The target is a DUF1858 domain-containing protein from Bacillota, and the binder is an antibody Fv, each chain numbered sequentially from its first residue.

Target sequence: MKKITENTKIIEVLKMDPNTAEIFFEFGMHCIGCPHASGESLGQASRAHGVDTDLLIEKLNEYFSH

Starting heavy-chain and light-chain sequences: VH: QVQLQESGPGLVKPSETLSLTCTVSGGSINGRRYSWGWIRQPPGKGLEWIGSINHSGITRYNPSLKSRVTISVDTSKNQFSLKMNSMTAADTAVYYCARIARLRVSRSPGRPAFVFEYWGQGTLVTVSS VL: QSALTQPPSVSGAPGQRVAISCTGSSANIGGGANVHWYQQLPRTAPKLLIYGTYNRPSGVPDRFSGSQSGTSASLVITGLQPEDEADYFCQSFDYGQNTRVFGTGTKVTVL

In silico complex, binder last:
Amino acid sequence: MKKITENTKIIEVLKMDPNTAEIFFEFGMHCIGCPHASGESLGQASRAHGVDTDLLIEKLNEYFSH
Amino acid sequence: QVQLQESGPGLVKPSETLSLTCTVSGGSINGRRYSWGWIRQPPGKGLEWIGSINHSGITRYNPSLKSRVTISVDTSKNQFSLKMNSMTAADTAVYYCARIARLRVSRSPGRPAFVFEYWGQGTLVTVSS
Amino acid sequence: QSALTQPPSVSGAPGQRVAISCTGSSANIGGGANVHWYQQLPRTAPKLLIYGTYNRPSGVPDRFSGSQSGTSASLVITGLQPEDEADYFCQSFDYGQNTRVFGTGTKVTVL
């Protein structure tokens, strides 16, 4: 099991599974195809979008644990 | 089992606003596992995703419709709603509401997939003067 | 592109095999996005048929199968039955437009 934290980069999550883009989409994040957004950590990106960082991380870890 | 039912007017005049409601029974709309969406289908044609709302109230819209669409939730009534402004004849369609779920995949490595899991029966909306 | 491309129709006799293509781009299927399939029987709501490209929900016969390669996905129906006469829609996620997209739809006719 790979643990995702707020310091994990968005590009790392997308490389693990590009279908995680739909999780970011459900949180209202526009993290795909944007050059600078893909280098951000989950914490940086979620705060910039006003997203609950802890919930996003929970959903991403839940995704990969299934 | 969860059931969804669309309600609203079947006839809308051009330039007016469509207002539809989806009533959810057999489950709570406020749960953290699901999103709730609207899809439409012009008669004899294909499906078009309109938009969705997640458990936190975050909405997502089809870019081609975004300027005219608002989706909202009324948790006290276990309902979510669609408003679409500036209706034209091209907006005549059957409108469906649906639950969006992550389903476990059985093929290894299996990760959940987001799908339109359960659909309402649909309601025909005609735009005519 | 706001839609995935499907043939308008395919047909087969009972017992035969039909395949329905669903063609996208590198921004969706070609980028690894999953493909889902919905069956719409006449005058009914669509019903989930295949999800995550390969998986059948409970109650869907194993004569339905899906696959994905390159920028395309395929739904295959083997042992075609009269009750399979329906419209079939693929659906995926487009990373470029950041939106859910449906295919154009395919009518399956059983001869």

Every structure, contact and binding outcome described here comes from a computer model; none has been measured.

Trial 1 makes the mutation proline 112 to isoleucine in the heavy chain. This residue sits in CDR-H3, where the proline rests against target Tyr63 and His66. The mutation is predicted to leave binding about where it was, so the starting design remains the incumbent. Isoleucine keeps the contact with Tyr63 but loses the one with His66. Both side chains are compact and nonpolar, which probably explains why so little changes.

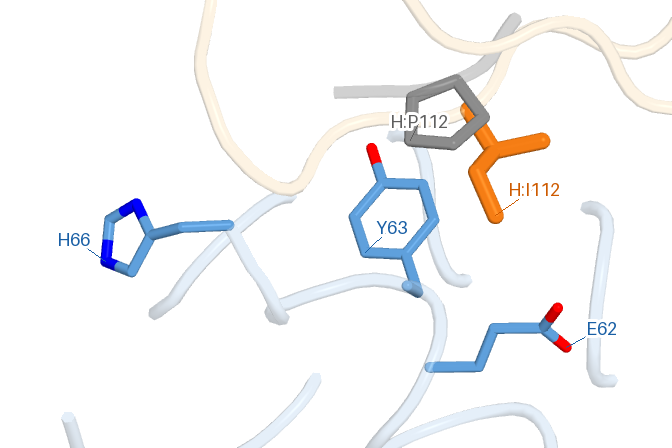
Close-up of heavy-chain proline 112 to isoleucine, with the old side chain in gray, the new one in orange and target residues Glu62, Tyr63 and His66 in blue. Each close-up shows one of several predicted models, with close polar atoms joined by dashes; the text counts only contacts that most of the models share.

Trial 2 turns to the light chain, with phenylalanine 93 to lysine. Phe93 lies in CDR-L3, and its ring sits against target Ala21, Glu22 and Phe25. Binding is predicted to weaken by a large margin, and the incumbent stays as it was. The model no longer settles on a reliable placement for the complex, so there are no new contacts to interpret. A likely reason is that lysine puts a charged, flexible chain where an aromatic ring had been covering Ala21 and Phe25.

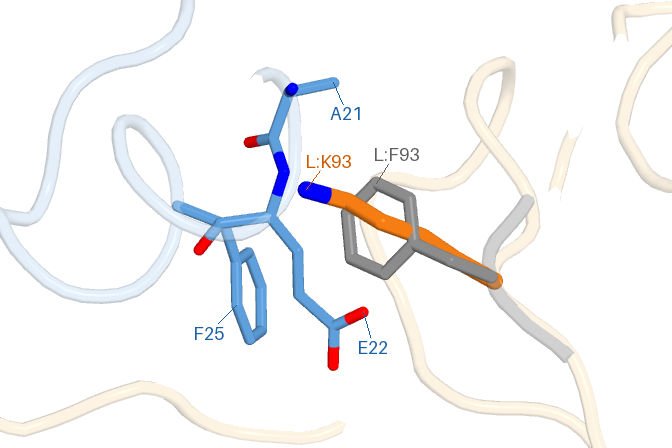
Close-up of light-chain phenylalanine 93 to lysine, with the variant laid onto the earlier design's pose and target residues Ala21, Glu22 and Phe25 drawn.

In trial 3 the mutation is heavy-chain arginine 60 to leucine, in CDR-H2. The arginine side chain hydrogen-bonds to the backbone of target Phe25 and also lies against Phe25 and Gly28. No clear change in binding is predicted, and the incumbent is kept. Leucine gives up the hydrogen bond but rests against Phe25 and Glu26. Elsewhere, heavy-chain Arg102 is no longer close to target Lys59, a pairing of like charges. Nonpolar contact with Phe25 may make up for the lost hydrogen bond.

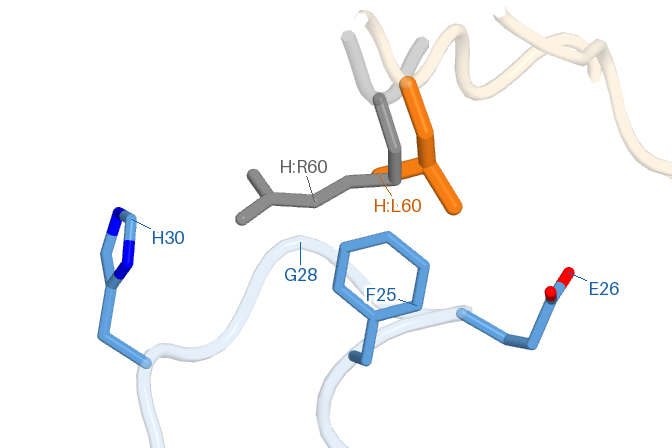
Close-up of heavy-chain arginine 60 to leucine, with target residues Phe25, Glu26, Gly28 and His30 drawn.

Trial 4 returns to CDR-H3 with heavy-chain proline 112 to leucine, again starting from a proline that touches target Tyr63 and His66. The prediction is another near tie, which leaves the incumbent in place. Leucine, like isoleucine before it, holds on to Tyr63 and lets go of His66. The hydrogen bond from heavy-chain Arg60 to the backbone of Phe25 also disappears. It seems that a modest aliphatic side chain at position 112 does much the same job as proline, whatever its exact shape.

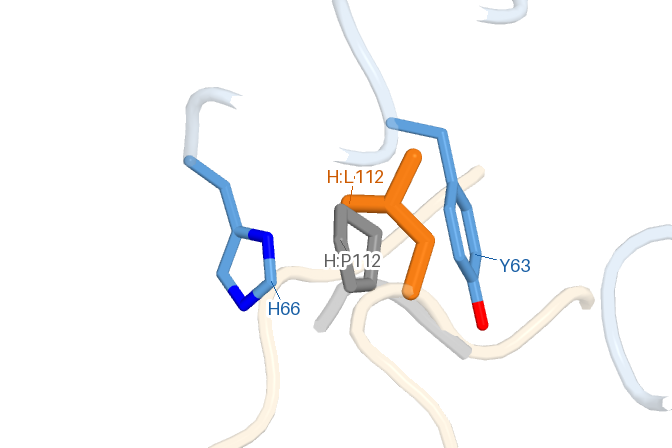
Close-up of heavy-chain proline 112 to leucine, with target residues Tyr63 and His66 drawn.

Trial 5 reverses a charge in CDR-H2: heavy-chain arginine 60 to glutamate. In the incumbent, Arg60 has the same contacts as before, a hydrogen bond to the backbone of target Phe25 and surface contact with Phe25 and Gly28. Predicted binding is essentially unchanged, and the mutation is not carried forward. Glutamate lies against Phe25 and His30 and hydrogen-bonds to His30, while light-chain Asn34 loses its contact with target Asn19. The new polar partner at His30 may offset what arginine was providing.

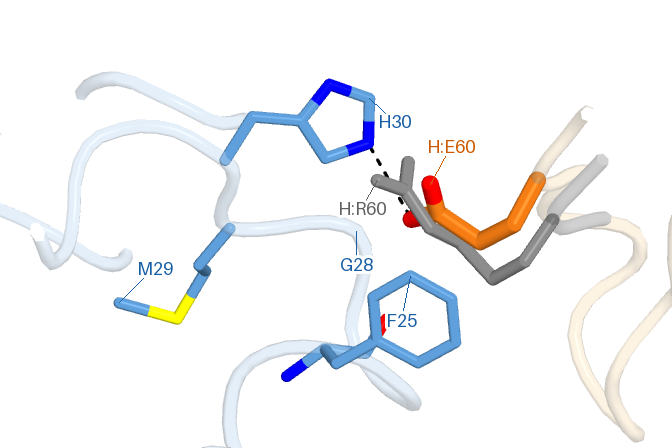
Close-up of heavy-chain arginine 60 to glutamate, with target residues Phe25, Gly28, Met29 and His30 drawn.

The mutation in trial 6 is light-chain phenylalanine 93 to histidine, at the CDR-L3 residue that covers target Ala21, Glu22 and Phe25. It is predicted to weaken binding severely, and the incumbent does not change. As with lysine, the model finds no dependable arrangement of the two proteins. Histidine is also a ring, but a smaller and more polar one, so aromaticity alone does not appear to be enough here.

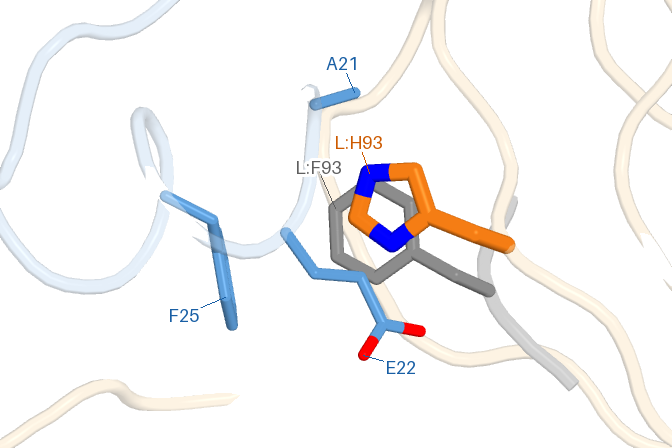
Close-up of light-chain phenylalanine 93 to histidine, with target residues Ala21, Glu22 and Phe25 drawn.

Trial 7 combines two light-chain mutations in CDR-L3: tyrosine 95 to threonine and asparagine 98 to glutamine. Tyr95 hydrogen-bonds to the backbone of target Pro18 and lies against Pro18 and Ala21; Asn98 rests against Phe25. Together they are predicted to strengthen binding, and both enter the new incumbent. Thr95 only grazes Ala21 and Gly33, whereas Gln98 keeps the contact with Phe25. The contacts do not explain the gain, since more are lost than made, and the pair was never split to show which mutation matters.

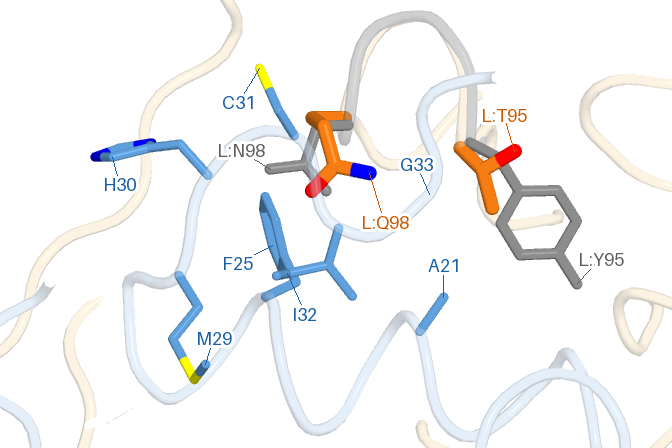
Close-up of light-chain tyrosine 95 to threonine and asparagine 98 to glutamine, with target residues Ala21, Phe25, Met29, His30, Cys31, Ile32 and Gly33 drawn.

Trial 8 changes heavy-chain proline 109 to serine. This CDR-H3 residue has no lasting contact with the target. The mutation is predicted to strengthen binding and becomes part of the incumbent. Ser109 does not touch the target either. The one listed difference is that heavy-chain Arg102 no longer sits close to the like-charged Lys59, but the same change accompanied a tie in trial 3, so it is a weak explanation. An effect on the loop itself is possible, though the contacts cannot show it.

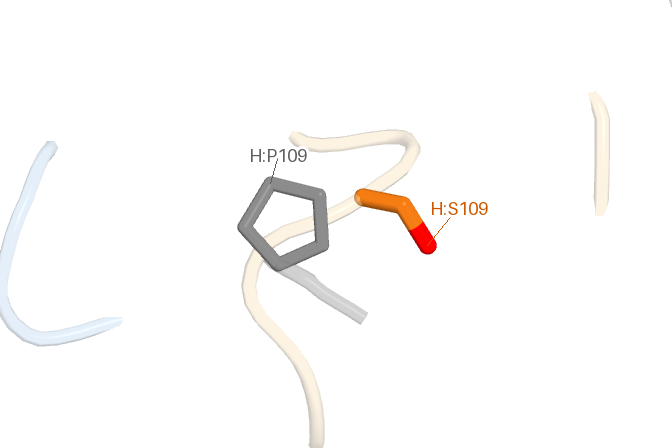
Close-up of heavy-chain proline 109 to serine, where no target residue is close enough to be drawn.

Trial 9 makes a conservative swap in CDR-L3, light-chain arginine 100 to lysine. The arginine forms salt bridges with target Glu22 and Glu26. Even so, the mutation is predicted to weaken binding, and the incumbent keeps its arginine. Lysine forms both salt bridges too. Elsewhere, heavy-chain Arg102 comes back near Lys59, and heavy-chain Arg111 gains contact with Asp17. The contacts leave the loss largely unexplained; perhaps the larger charged group of arginine suits two neighboring glutamates better.

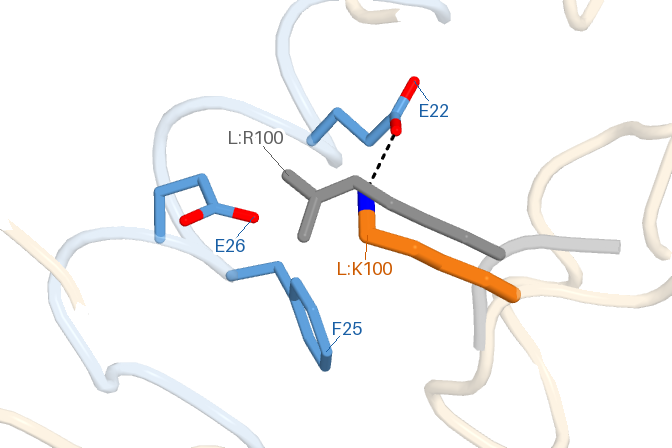
Close-up of light-chain arginine 100 to lysine, with target residues Glu22, Phe25 and Glu26 drawn.

Trial 10 makes the same kind of swap in CDR-H3, heavy-chain arginine 111 to lysine. Arg111 is well connected: a salt bridge with target Asp17, a hydrogen bond from its own backbone to Tyr63, another hydrogen bond to His66, and contact with the rings of Tyr63 and Phe64. A large loss of binding is predicted, and the incumbent stands. Lysine keeps the salt bridge and touches Asp17 and Tyr63, but the hydrogen bonds and the Phe64 contact are gone. Positive charge alone therefore seems insufficient at this position.

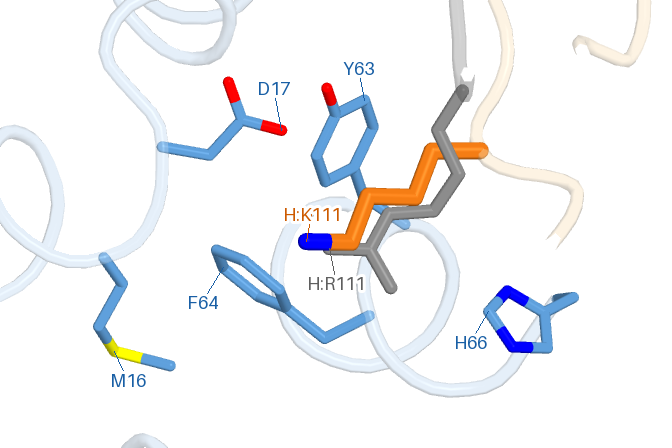
Close-up of heavy-chain arginine 111 to lysine, with target residues Met16, Asp17, Tyr63, Phe64 and His66 drawn.

For trial 11 the mutation is light-chain arginine 100 to leucine, which removes the charge that pairs with target Glu22 and Glu26. Binding is predicted to weaken greatly, and the incumbent is unchanged. The model offers no trustworthy pose, so the new contacts cannot be read. Leucine cannot form a salt bridge, which probably leaves the two glutamates without their partner.

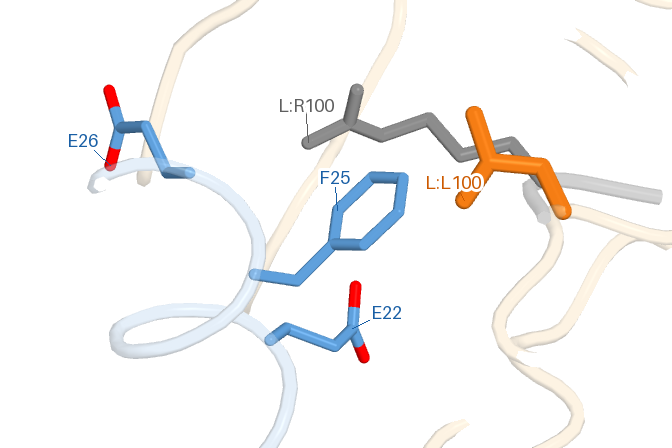
Close-up of light-chain arginine 100 to leucine, with target residues Glu22, Phe25 and Glu26 drawn.

Trial 12 pairs two heavy-chain mutations, asparagine 54 to serine in CDR-H2 and arginine 111 to glutamate in CDR-H3. The Asn54 side chain hydrogen-bonds to the backbone of target Glu26, and Arg111 has the contacts with Asp17, Tyr63, Phe64 and His66 described above. The pair is predicted to weaken binding, so neither mutation is kept. Ser54 has no lasting contact with the target. Glu111 still touches Tyr63, but now places a negative charge near Asp17. That repulsion is a plausible cause, although the loss at position 54 may contribute and the two were not separated.

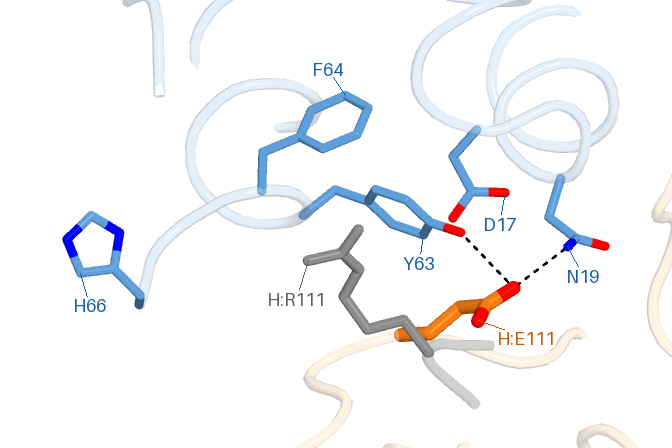
Close-up of heavy-chain arginine 111 to glutamate, with target residues Asp17, Asn19, Tyr63, Phe64 and His66 drawn.

Trial 13 comes back to CDR-H3 with heavy-chain proline 112 to phenylalanine. In the current incumbent, the proline makes only slight contact with target Tyr63. The mutation is predicted to strengthen binding by a wide margin, and it is carried forward. Phe112 lies against Ile23, Lys59 and Tyr63, and the whole pose shifts. Heavy-chain Arg32 gains a salt bridge with Asp52, His55 a hydrogen bond to Asp52, and Ile58 contact with Gly28; light-chain Asn34 loses its contact with Asn19. The large aromatic side chain probably helps by covering more nonpolar surface than proline can.

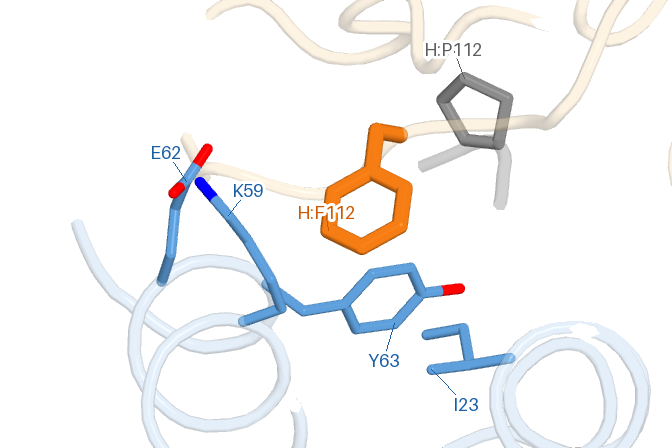
Close-up of heavy-chain proline 112 to phenylalanine, with target residues Ile23, Lys59, Glu62 and Tyr63 drawn.

In trial 14, heavy-chain phenylalanine 114 to leucine alters another CDR-H3 residue, one whose ring rests against target Glu22, Ile23 and Glu26. The model predicts no meaningful change in binding, and the incumbent retains phenylalanine. Leucine still touches Glu22 and Glu26 but not Ile23, and light-chain Arg100 loses its surface contact with Glu26. A nonpolar side chain of moderate size appears to be adequate here.

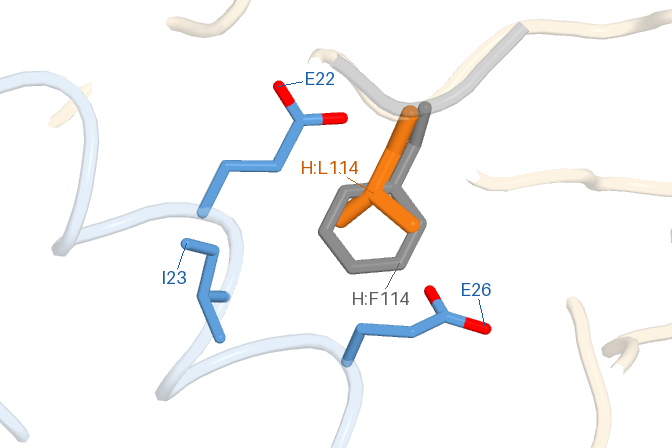
Close-up of heavy-chain phenylalanine 114 to leucine, with target residues Glu22, Ile23 and Glu26 drawn.

Trial 15 tests light-chain phenylalanine 93 to leucine, at the CDR-L3 position facing target Ala21, Glu22 and Phe25. The mutation is predicted to weaken binding, and Phe93 stays in the incumbent. Leucine reaches Glu22 and Phe25 but not Ala21. The heavy chain rearranges: Arg32 loses Asp52 and Leu55, and Ser35 loses its hydrogen bond to Glu26, while Asn54 hydrogen-bonds to Glu26, Ile58 meets Phe27 and Arg60 forms a salt bridge with Glu22. Leucine is nonpolar but smaller than phenylalanine, and probably fills this site less well.

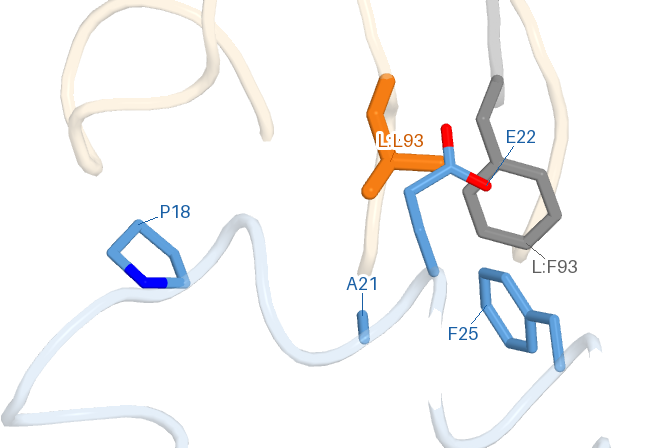
Close-up of light-chain phenylalanine 93 to leucine, with target residues Pro18, Ala21, Glu22 and Phe25 drawn.

Trial 16 joins two light-chain mutations, glycine 31 to threonine in CDR-L1 and phenylalanine 93 to serine in CDR-L3. Gly31 has only a slight contact with target Pro18, while Phe93 covers Ala21, Glu22 and Phe25. Weaker binding is predicted for the pair, and the incumbent is retained. Thr31 touches Pro18 as lightly as glycine did, and Ser93 swaps the broad contact for a hydrogen bond to Glu22. The pose shifts, costing heavy-chain Arg32 its contacts with Asp52 and Leu55, and Trp49 its contact with Phe25. Loss of the ring is the likelier cause, though the pair does not prove it.

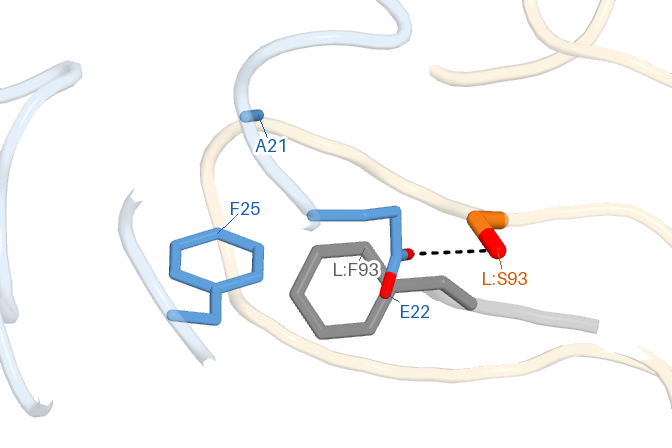
Close-up of light-chain phenylalanine 93 to serine, with target residues Ala21, Glu22 and Phe25 drawn.

Trial 17 makes heavy-chain isoleucine 58 to threonine in CDR-H2, where the isoleucine rests against target Gly28 and Val51. Binding is predicted to stay about the same, and the mutation is not adopted. Thr58 only brushes Glu26, Phe27 and Gly28. Heavy-chain Arg32 also loses its salt bridge with Asp52 and its contact with Leu55, and His55 its contact with Phe27. The contacts would suggest a loss that the prediction does not show, so these interactions may each contribute little.

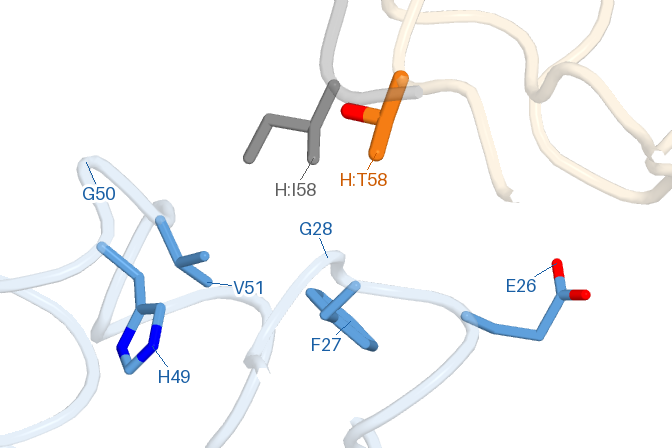
Close-up of heavy-chain isoleucine 58 to threonine, with target residues Glu26, Phe27, Gly28, His49, Gly50 and Val51 drawn.

Trial 18 makes heavy-chain phenylalanine 112 to glutamine, replacing the ring that lies against target Ile23, Lys59 and Tyr63. The mutation is predicted to weaken binding, and the incumbent holds. Gln112 has only a faint contact with Tyr63. Light-chain Asn34 regains Asn19, but heavy-chain Arg32 loses Asp52 and Leu55, and His55 loses Phe27. A polar, non-aromatic side chain probably makes poor use of this largely nonpolar site.

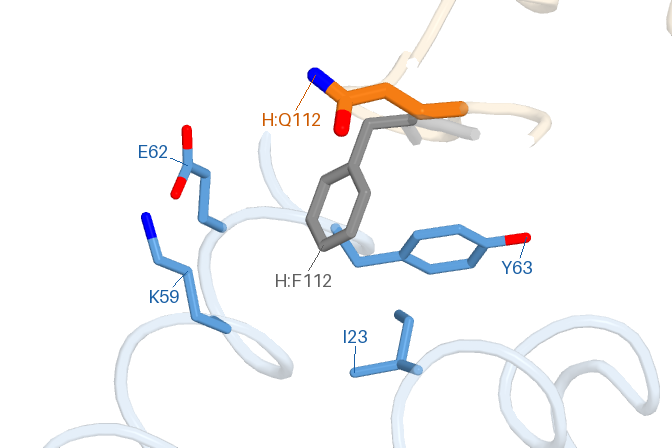
Close-up of heavy-chain phenylalanine 112 to glutamine, with target residues Ile23, Lys59, Glu62 and Tyr63 drawn.

The overall best is therefore the incumbent from trial 13. It carries light-chain tyrosine 95 to threonine and asparagine 98 to glutamine, and heavy-chain proline 109 to serine and proline 112 to phenylalanine. Its binding is predicted to be far stronger than that of the starting design.

Final heavy-chain and light-chain sequences: VH: QVQLQESGPGLVKPSETLSLTCTVSGGSINGRRYSWGWIRQPPGKGLEWIGSINHSGITRYNPSLKSRVTISVDTSKNQFSLKMNSMTAADTAVYYCARIARLRVSRSSGRFAFVFEYWGQGTLVTVSS VL: QSALTQPPSVSGAPGQRVAISCTGSSANIGGGANVHWYQQLPRTAPKLLIYGTYNRPSGVPDRFSGSQSGTSASLVITGLQPEDEADYFCQSFDTGQQTRVFGTGTKVTVL

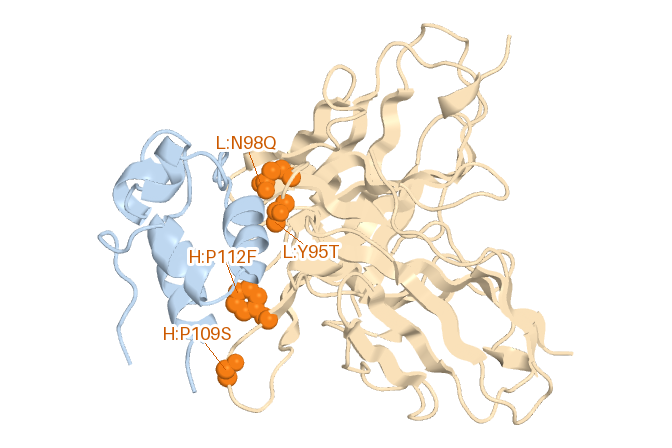
The whole final complex, with the target in pale blue, the binder in pale orange and the side chains that differ from the start shown as orange spheres.

The predictions favor a binder that combines aromatic cover with well-placed positive charge. Light-chain position 93 wants phenylalanine against Ala21, Glu22 and Phe25: lysine and histidine are predicted to cost a great deal, leucine costs less, and serine also loses, though alongside a second mutation. Heavy-chain position 112 wants a large aromatic side chain over Ile23, Lys59 and Tyr63. Proline, isoleucine and leucine were about equal in the starting design, phenylalanine was far better than proline in a later one, and glutamine gave up part of the advantage.

The acidic patches call for arginine in particular. Light-chain Arg100 faces Glu22 and Glu26, and heavy-chain Arg111 faces Asp17 beside Tyr63 and Phe64. Lysine is predicted to be weaker at both, so keeping the charge is not enough. Leucine at light-chain 100 is best avoided, and so, probably, is glutamate at heavy-chain 111, which was tried only together with a change at position 54.

Other positions look more forgiving. Heavy-chain 60 accepted leucine or glutamate in the starting design, and heavy-chain 114 and 58 accepted leucine and threonine later on, all without a clear predicted change. Serine at heavy-chain 109 is favored without touching the target, and the light-chain 95 and 98 pair is favored only as a pair. These gains are a reminder that a count of contacts does not by itself predict the outcome.